# Tuning a nanobody against a DUF1697 protein

The target was a DUF1697 domain-containing protein from a Pyrinomonadaceae bacterium: MSKSTKTLERKVESLLQETFGYRVATFIRSTSEVANIAEYKPFDDSELDADGNVLYIAFTADEPSTESKRMLLTFITEVDDFKVYGREVYWLSRKNISESKFSGAQLERILRMPATIRNANTVKRIAFKYALFADKNTSH

The starting binder was a nanobody of 113 residues: QVQLQESGGGLVQPGGSLRLSCAASGTDSRIYKMGWYRQAPGKERELVASIAYSGYKKYAESVEGRFTISRDNVKNTLYLQMNSLKPEDTAMYYCRDDLYGSWGQGTQVTVSS

The two are predicted to dock like this:
Amino acid sequence: MSKSTKTLERKVESLLQETFGYRVATFIRSTSEVANIAEYKPFDDSELDADGNVLYIAFTADEPSTESKRMLLTFITEVDDFKVYGREVYWLSRKNISESKFSGAQLERILRMPATIRNANTVKRIAFKYALFADKNTSH
Amino acid sequence: QVQLQESGGGLVQPGGSLRLSCAASGTDSRIYKMGWYRQAPGKERELVASIAYSGYKKYAESVEGRFTISRDNVKNTLYLQMNSLKPEDTAMYYCRDDLYGSWGQGTQVTVSS
């Protein structure tokens, strides 16, 4: 079981790195999970579509603890906002207001676990690539 | 765990005012990030106002200047003062706690002559 999971994880990581040229988190996500993550709207469209706003998605191995979530929520400001859902942290940065004083390293300290942080647009491109690949395979 | 109970809705004339309350109770009822949302018939639920732990407040453009979110950290109660109410403010109003993702059952606000 664990050997099969690690083999699948290794294959998915290799494919994503070859396709997009960046390192994928060591924490596995299925194609359906990536699609759901890309579709999820942690903030209203007015926030997600606003010029200068950037949505980051942090991938972790486990759901953050309630204490880590509580601590993270105390870091919300007019510039940086956060939502936790499942094993992901959604970080909205409103860069038109000012430069963010928050960082990925600070996020990992709050979560007390490693996180791989990607721009949400990158995650959407990955999800789209998997959908095109699946459509081509299933039509044949 | 947190339980949320809204109150203060009702029928009011245009230009009137209402004050909504959301009482938070349970084992962890402190306010870290909470908001008021509303849903009119046939529409999606939308954010009206939110308040962060630091006291930072954010409002939907449609209500800014008319609505005020506030909290009482002793009573663990969230408030929404709604002034200059318009017919388009008619909706079911819900409070939400972002720490647990919990929703209240809602309170109806109807603005009609």

The site on the target included a helical face running from Thr66 to Thr74, the loop from Ile76 to Glu78, strand residues from Asp81 to Tyr85, and Asp44, Glu47 and Arg94. The nanobody approached it mainly with its three binding loops, CDR1, CDR2 and CDR3. Numbering is sequential along each chain and follows no antibody scheme.

All structures and binding changes here were computed, and none was measured in the lab. Each candidate was made from the best design so far, the incumbent, and compared with it.

## 1. K58Y and Y100L

Carrying K58Y and Y100L, the binder was predicted to bind far worse than the starting design. Lys58 in CDR2 had formed a salt bridge with target Glu47, and Tyr100 in CDR3 had rested against target Thr66. The candidate gave up both a positive charge and a ring at the tip of CDR3, and it found no reliable pose. Either substitution could have been responsible.

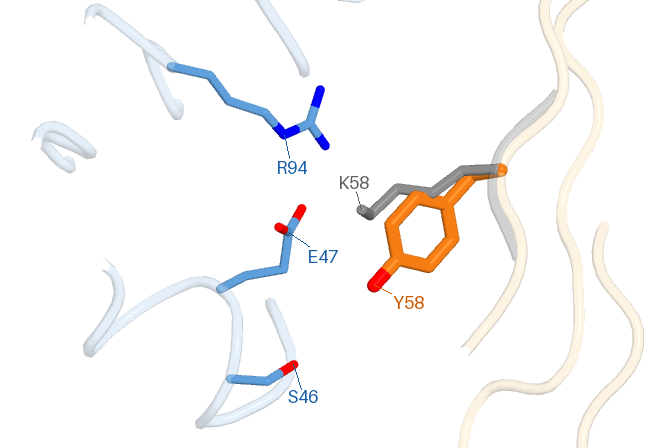
K58Y laid onto the earlier pose near target Glu47 and Arg94, with the old side chain gray, the new one orange and target residues blue. These views use one predicted model apiece and draw its polar contacts as dashes; the text follows the consensus of the predictions, so the two can differ.

## 2. Y56W

Y56W improved predicted affinity for the target. Tyr56 in CDR2 had lain against target Thr77 and Glu78, and tryptophan kept the same partners. Its broader ring system plausibly covered more of their nonpolar atoms. This candidate became the incumbent.

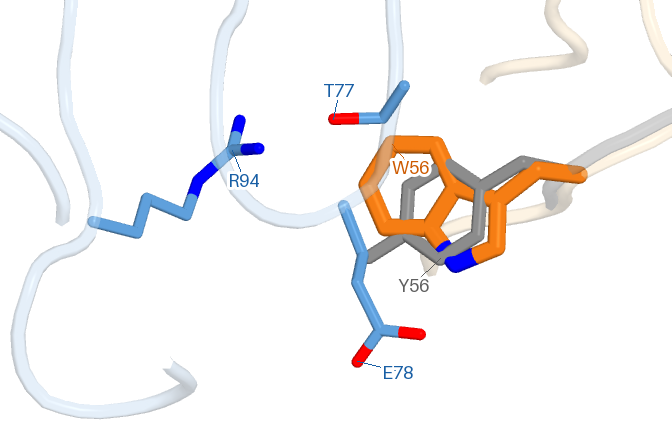
Y56W beside target Thr77, Glu78 and Arg94.

## 3. W56R and K58N

With W56R and K58N, the modelled complex appeared far less stable than the incumbent's. Trp56 had covered target Thr77 and Glu78, while Lys58 had paired with target Glu47, close to the like-charged Arg94. Arginine might have been expected to suit Glu78, but with the ring and the original salt bridge both gone, no convincing pose emerged.

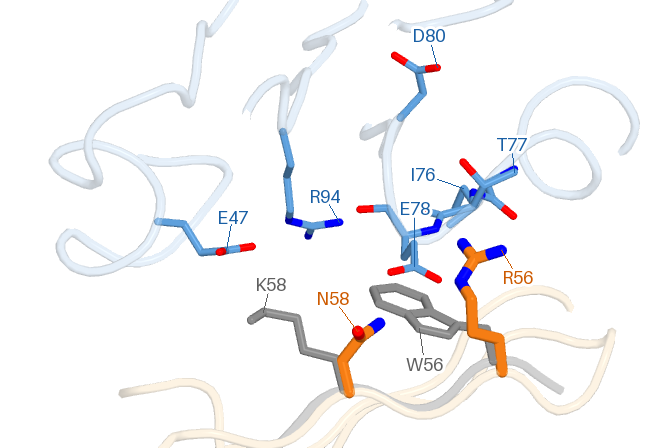
W56R and K58N laid onto the earlier pose near target Glu47, Thr77, Glu78 and Arg94.

## 4. Y100R

In predicted binding, the Y100R variant was severely impaired. Binder Tyr100 had packed against target Thr66, and with arginine the binder could not be placed with confidence. A flexible, positive side chain was probably a poor replacement for a ring beside a helix that already carried Lys69 and Arg70.

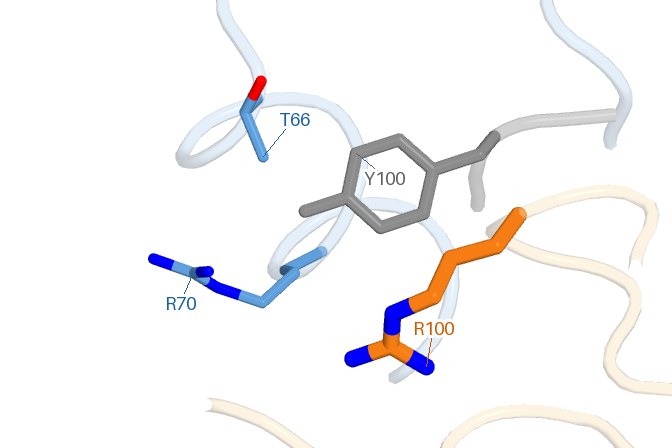
Y100R near target Thr66 and Arg70.

## 5. Y100D

In models of the complex, the Y100D variant bound far less favorably than the incumbent. Aspartate lost the tyrosine's contact with target Thr66 and made no lasting contact of its own, despite the positive residues nearby. Since both charges had now fared badly, the ring's reach and packing surface seemed to be what mattered.

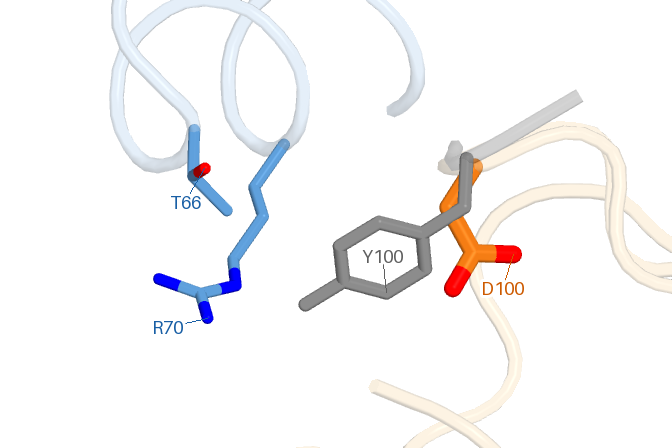
Y100D near target Thr66 and Arg70.

## 6. W56H

Carrying W56H, the binder was predicted to bind much more weakly. The contacts of Trp56 with target Thr77 and Glu78 gave way to an uncertain pose. Histidine is aromatic too, but smaller and more polar than tyrosine or tryptophan, suggesting that this loop called for a broad, largely nonpolar face.

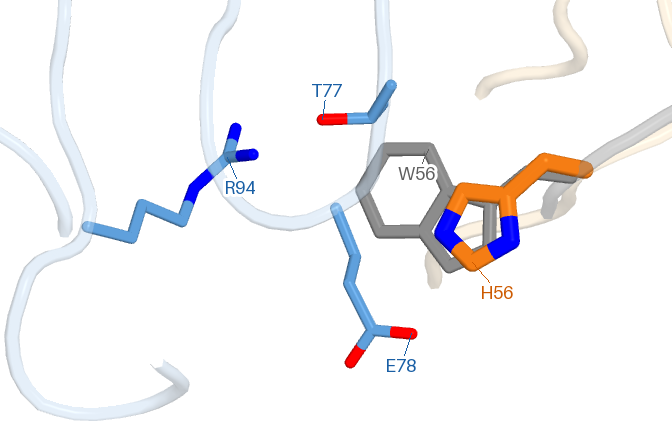
W56H laid onto the earlier pose near target Thr77, Glu78 and Arg94.

## 7. Y32D and L99A

Together, Y32D and L99A sharply weakened predicted affinity. Tyr32 in CDR1 had leaned on target Arg70 and Leu73, and Leu99 in CDR3 on those two and Lys69. No dependable pose remained. Both substitutions removed nonpolar cover from Leu73, a loss that any attraction between aspartate and Arg70 apparently could not repay.

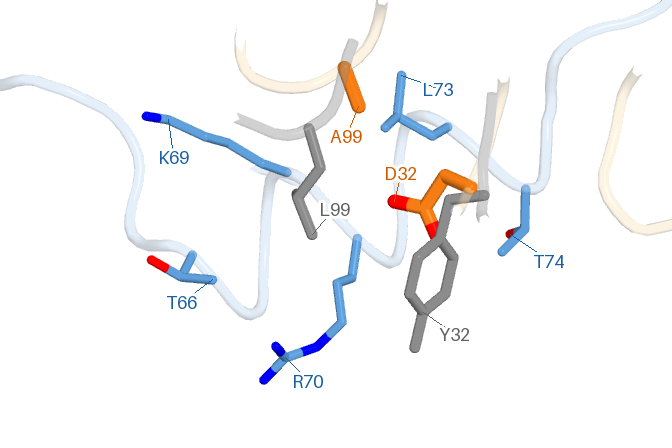
Y32D and L99A laid onto the earlier pose near target Lys69, Arg70 and Leu73.

## 8. Y32H

With Y32H, the computed complex looked far less stable than the incumbent's. This changed only the binder's tyrosine against target Arg70 and Leu73, yet that was enough to leave the pose unresolved. The polar histidine ring may have been a poor neighbor for the leucine.

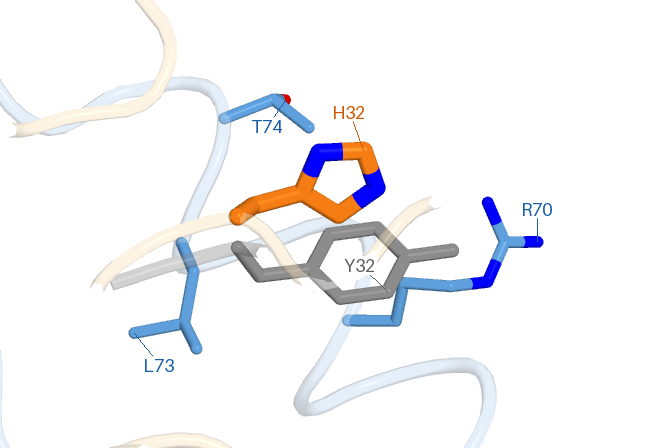
Y32H near target Arg70, Leu73 and Thr74.

## 9. A52T and Y53N

Predicted binding was greatly impaired in the A52T and Y53N variant. In CDR2, Ala52 had sat against target Ile76 and Tyr53 against target Thr74. The candidate had no trustworthy pose. Branched threonine may have crowded Ile76, or asparagine may have offered Thr74 too little surface, but the pair could not separate these explanations.

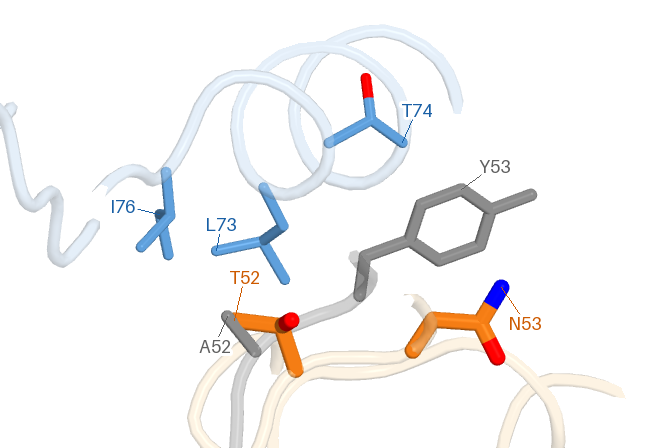
A52T and Y53N laid onto the earlier pose near target Leu73, Thr74 and Ile76.

## 10. D28A and D98Y

When modelled with the target, the D28A and D98Y variant bound much less favorably than the incumbent. Asp28 in CDR1 had made a salt bridge with target Arg70, and Asp98 in CDR3 had lain against target Lys83. Removing two acids that faced basic residues probably eroded the charge match, and the binder's position became uncertain.

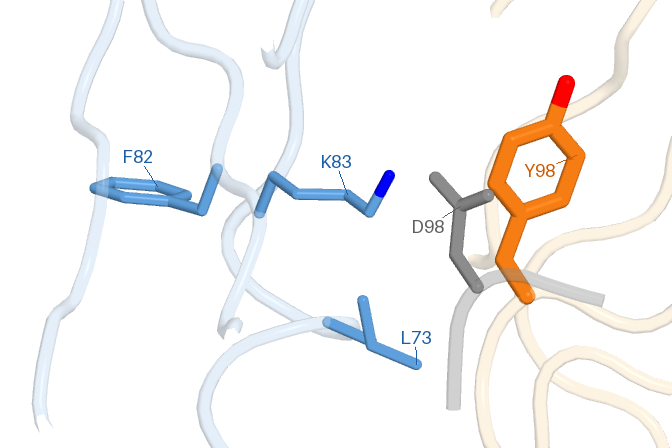
D98Y near target Leu73, Phe82 and Lys83.

## 11. L99V

Carrying L99V, the binder was heavily impaired in predicted binding. Leu99 had spanned target Lys69, Arg70 and Leu73, whereas valine, one carbon shorter, reached only Leu73.

The pose also shifted. Binder Ser54 gained a hydrogen bond to the backbone of target Ile76, but binder Lys58 stopped packing against target Glu47, and the backbone of binder Leu47 lost a hydrogen bond to target Asp44. One close approach of like charges (binder Arg96, target Lys83) was traded for another (binder Lys33, target Arg94). Leucine's reach thus seemed to help seat the whole binder.

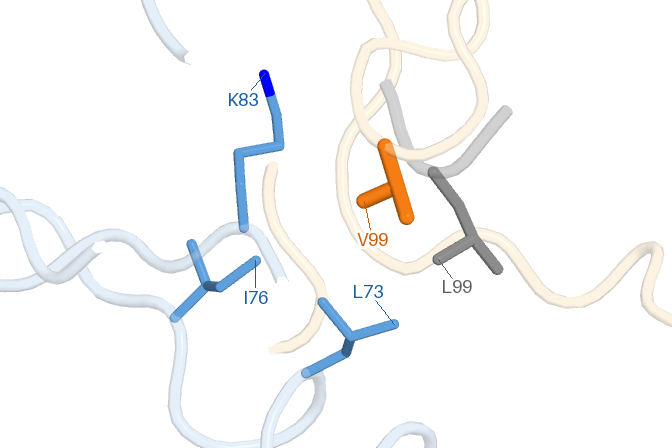
L99V near target Leu73, Ile76 and Lys83, with the old binder laid onto the new pose.

## 12. Y32K and Y53F

Y32K with Y53F greatly reduced predicted affinity. The binder's tyrosines had contacted target Arg70 and Leu73 (Tyr32) and Thr74 (Tyr53), and no clear pose survived their replacement. Lysine beside Arg70 was a plausible source of repulsion, although the loss of the Tyr53 hydroxyl could not be ruled out.

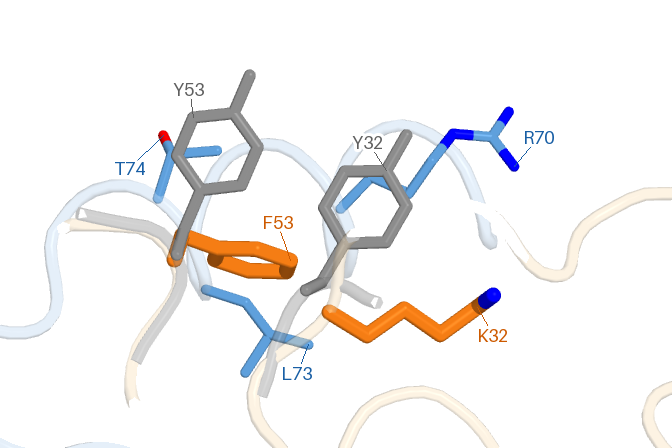
Y32K and Y53F laid onto the earlier pose near target Arg70, Leu73 and Thr74.

## 13. A52D and R96D

With A52D and R96D, the predicted complex appeared much less stable than the incumbent's. Arg96 in CDR3 had been close to target Lys83, so reversing its charge might have relieved repulsion. However, replacing binder Ala52 put a charge where a methyl group had met the hydrophobic target Ile76. The pose was unreliable, and any benefit at position 96 would have been hidden.

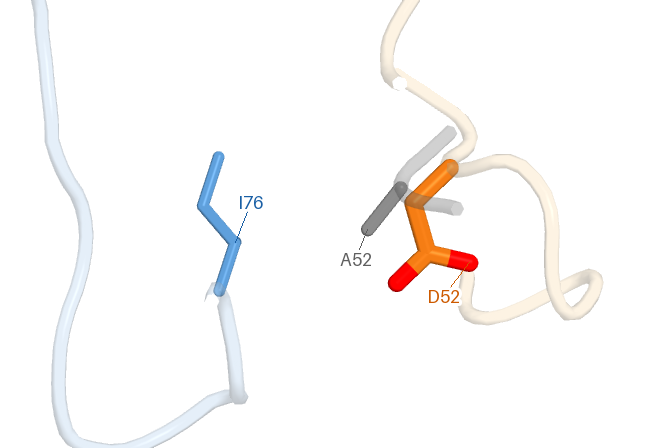
A52D laid onto the earlier pose beside target Ile76.

## 14. Y32V and G101N

Predicted binding improved in the Y32V and G101N variant. Binder Val32 gave up the tyrosine's contact with target Arg70 but kept Leu73, so a ring was not essential there. In CDR3, Gly101 had made no steady contact, whereas Asn101 hydrogen-bonded to the backbone of target Val84 and packed against Tyr85. Binder Trp56 also gained contact with target Ile76, and binder Leu99 with target Thr66.

The new foothold on the strand was an appealing explanation, but neither substitution was tested alone. Both joined Y56W in the new incumbent.

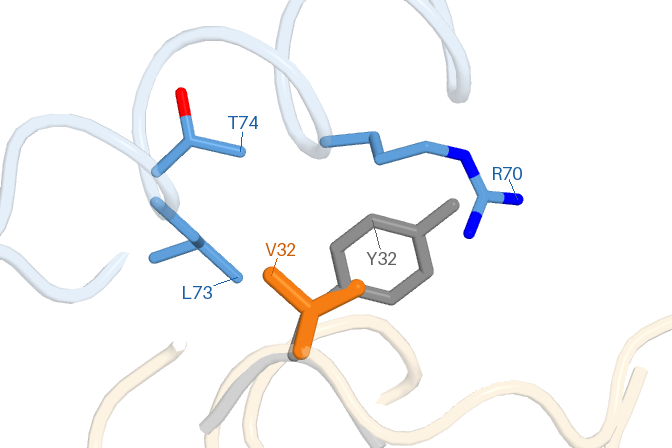
Y32V beside target Arg70, Leu73 and Thr74.

## 15. W56Y and N101E

In the computed complex, the W56Y and N101E variant bound less favorably than the incumbent. Binder Tyr56 kept target Thr77 and Glu78 but lost Ile76. Binder Glu101 only grazed target Val84 and Tyr85, without the backbone hydrogen bond; unlike asparagine, its charged side chain has no hydrogen to donate.

In the binder's framework, Tyr37 and Leu47 lost hydrogen bonds to target Lys83 and Asp44, respectively. Binder Arg96 moved away from Lys83, and new hydrogen bonds joined binder Ser54 to the target Ile76 backbone and binder Tyr100 to target Arg70, but these gains apparently did not compensate.

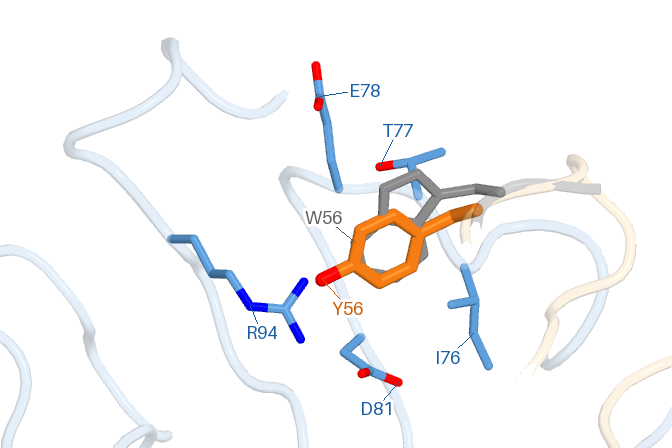
W56Y near target Ile76, Thr77 and Glu78.

## 16. R30M and L99D

Carrying R30M and L99D, the binder was expected to bind far more poorly. Arg30 in CDR1 had sat near the like-charged target Arg70, so methionine might have helped. But binder Leu99 had covered target Thr66, Lys69, Arg70 and Leu73, and short, charged aspartate was unlikely to do the same. No credible pose was found. Given the L99V result, L99D was the likelier cause.

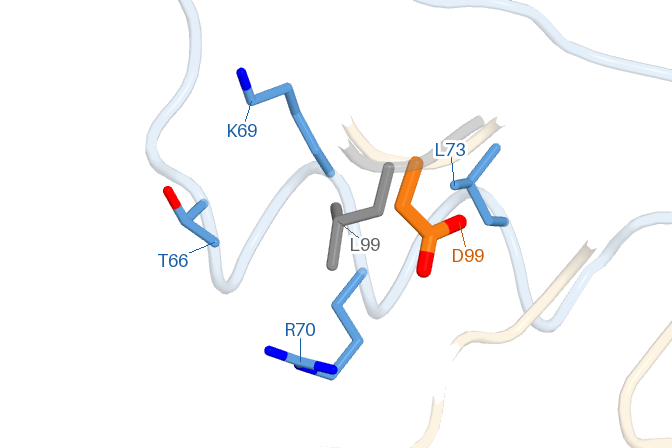
L99D laid onto the earlier pose near target Thr66, Lys69, Arg70 and Leu73.

## 17. S54N and R96K

S54N with R96K raised predicted affinity. In CDR2, Ser54 had only brushed target Ile76, and asparagine brushed both Ile76 and Thr77. Binder Lys96 stayed near target Lys83, as arginine had, but added a hydrogen bond to target Tyr85. That bond may have helped, though the two substitutions were not separated. Both were carried into the new incumbent.

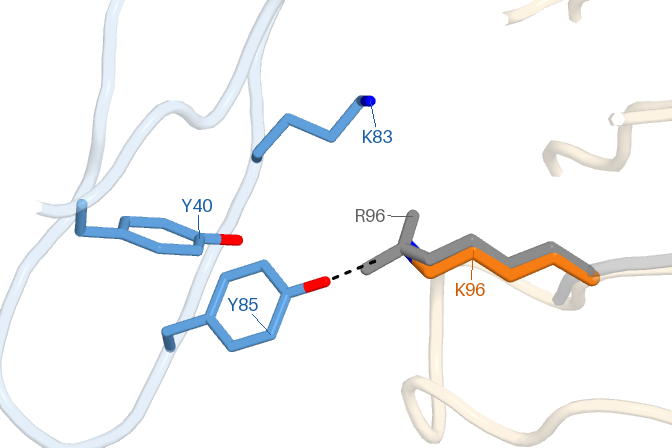
R96K near target Tyr40, Lys83 and Tyr85.

## 18. W56Y and L99F

With W56Y and L99F, the modelled complex appeared far less stable than the incumbent's. Binder Trp56 had covered target Ile76 through Glu78, and binder Leu99 had fitted among target Thr66, Lys69, Arg70 and Leu73. The candidate lacked a well-defined pose. Tyr56 had supported one in earlier designs, so suspicion fell on phenylalanine, perhaps too bulky and rigid for the leucine's place.

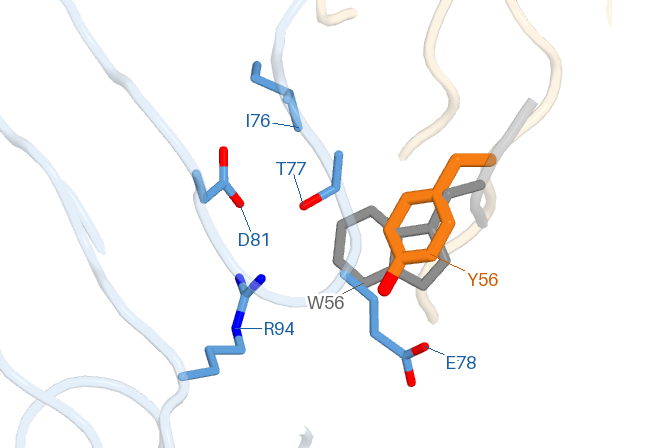
W56Y laid onto the earlier pose near target Ile76, Thr77 and Glu78.

## The final design

Candidate 17 was the best overall, carrying Y32V, S54N, Y56W, R96K and G101N. It was predicted to bind far better than the starting design, and its interface was modelled with confidence.

Its sequence was: QVQLQESGGGLVQPGGSLRLSCAASGTDSRIVKMGWYRQAPGKERELVASIAYNGWKKYAESVEGRFTISRDNVKNTLYLQMNSLKPEDTAMYYCKDDLYNSWGQGTQVTVSS

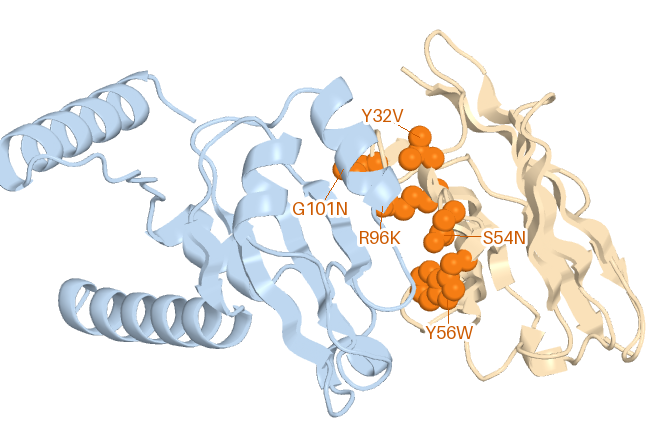
The whole final complex, with the target pale blue, the binder pale orange and the side chains that differ from the start as orange spheres.

## What this target wants

The predictions favored nonpolar side chains of the right shape on the target's helix and adjoining loop. Single substitutions gave the clearest support to binder Leu99 across target Thr66, Lys69, Arg70 and Leu73, binder Tyr100 against target Thr66, and binder Trp56 over target Ile76 through Glu78. Binder position 32 accommodated tyrosine or, alongside Asn101, valine against target Leu73. Binder Ala52 and Tyr53 completed this surface at target Ile76 and Thr74, though they were only changed in pairs.

Around that packing, the favored design kept salt bridges from binder Asp28, Lys33 and Lys58 to target Arg70, Asp81 and Glu47, respectively, along with framework hydrogen bonds from Tyr37 and Leu47. It reached the target strand at Val84 and Tyr85 through hydrogen bonds from binder Asn101 and Lys96. None of these contacts was tested in isolation.

The predictions argued against shortening binder Leu99, putting histidine at 32 or 56, or placing either charge at 100. Less directly, they disfavored a ring at 99, charges at the other packing positions, and removing the salt bridges. Even on this highly charged site, preserving close nonpolar contact appeared safer than trading it for a possible charge pair.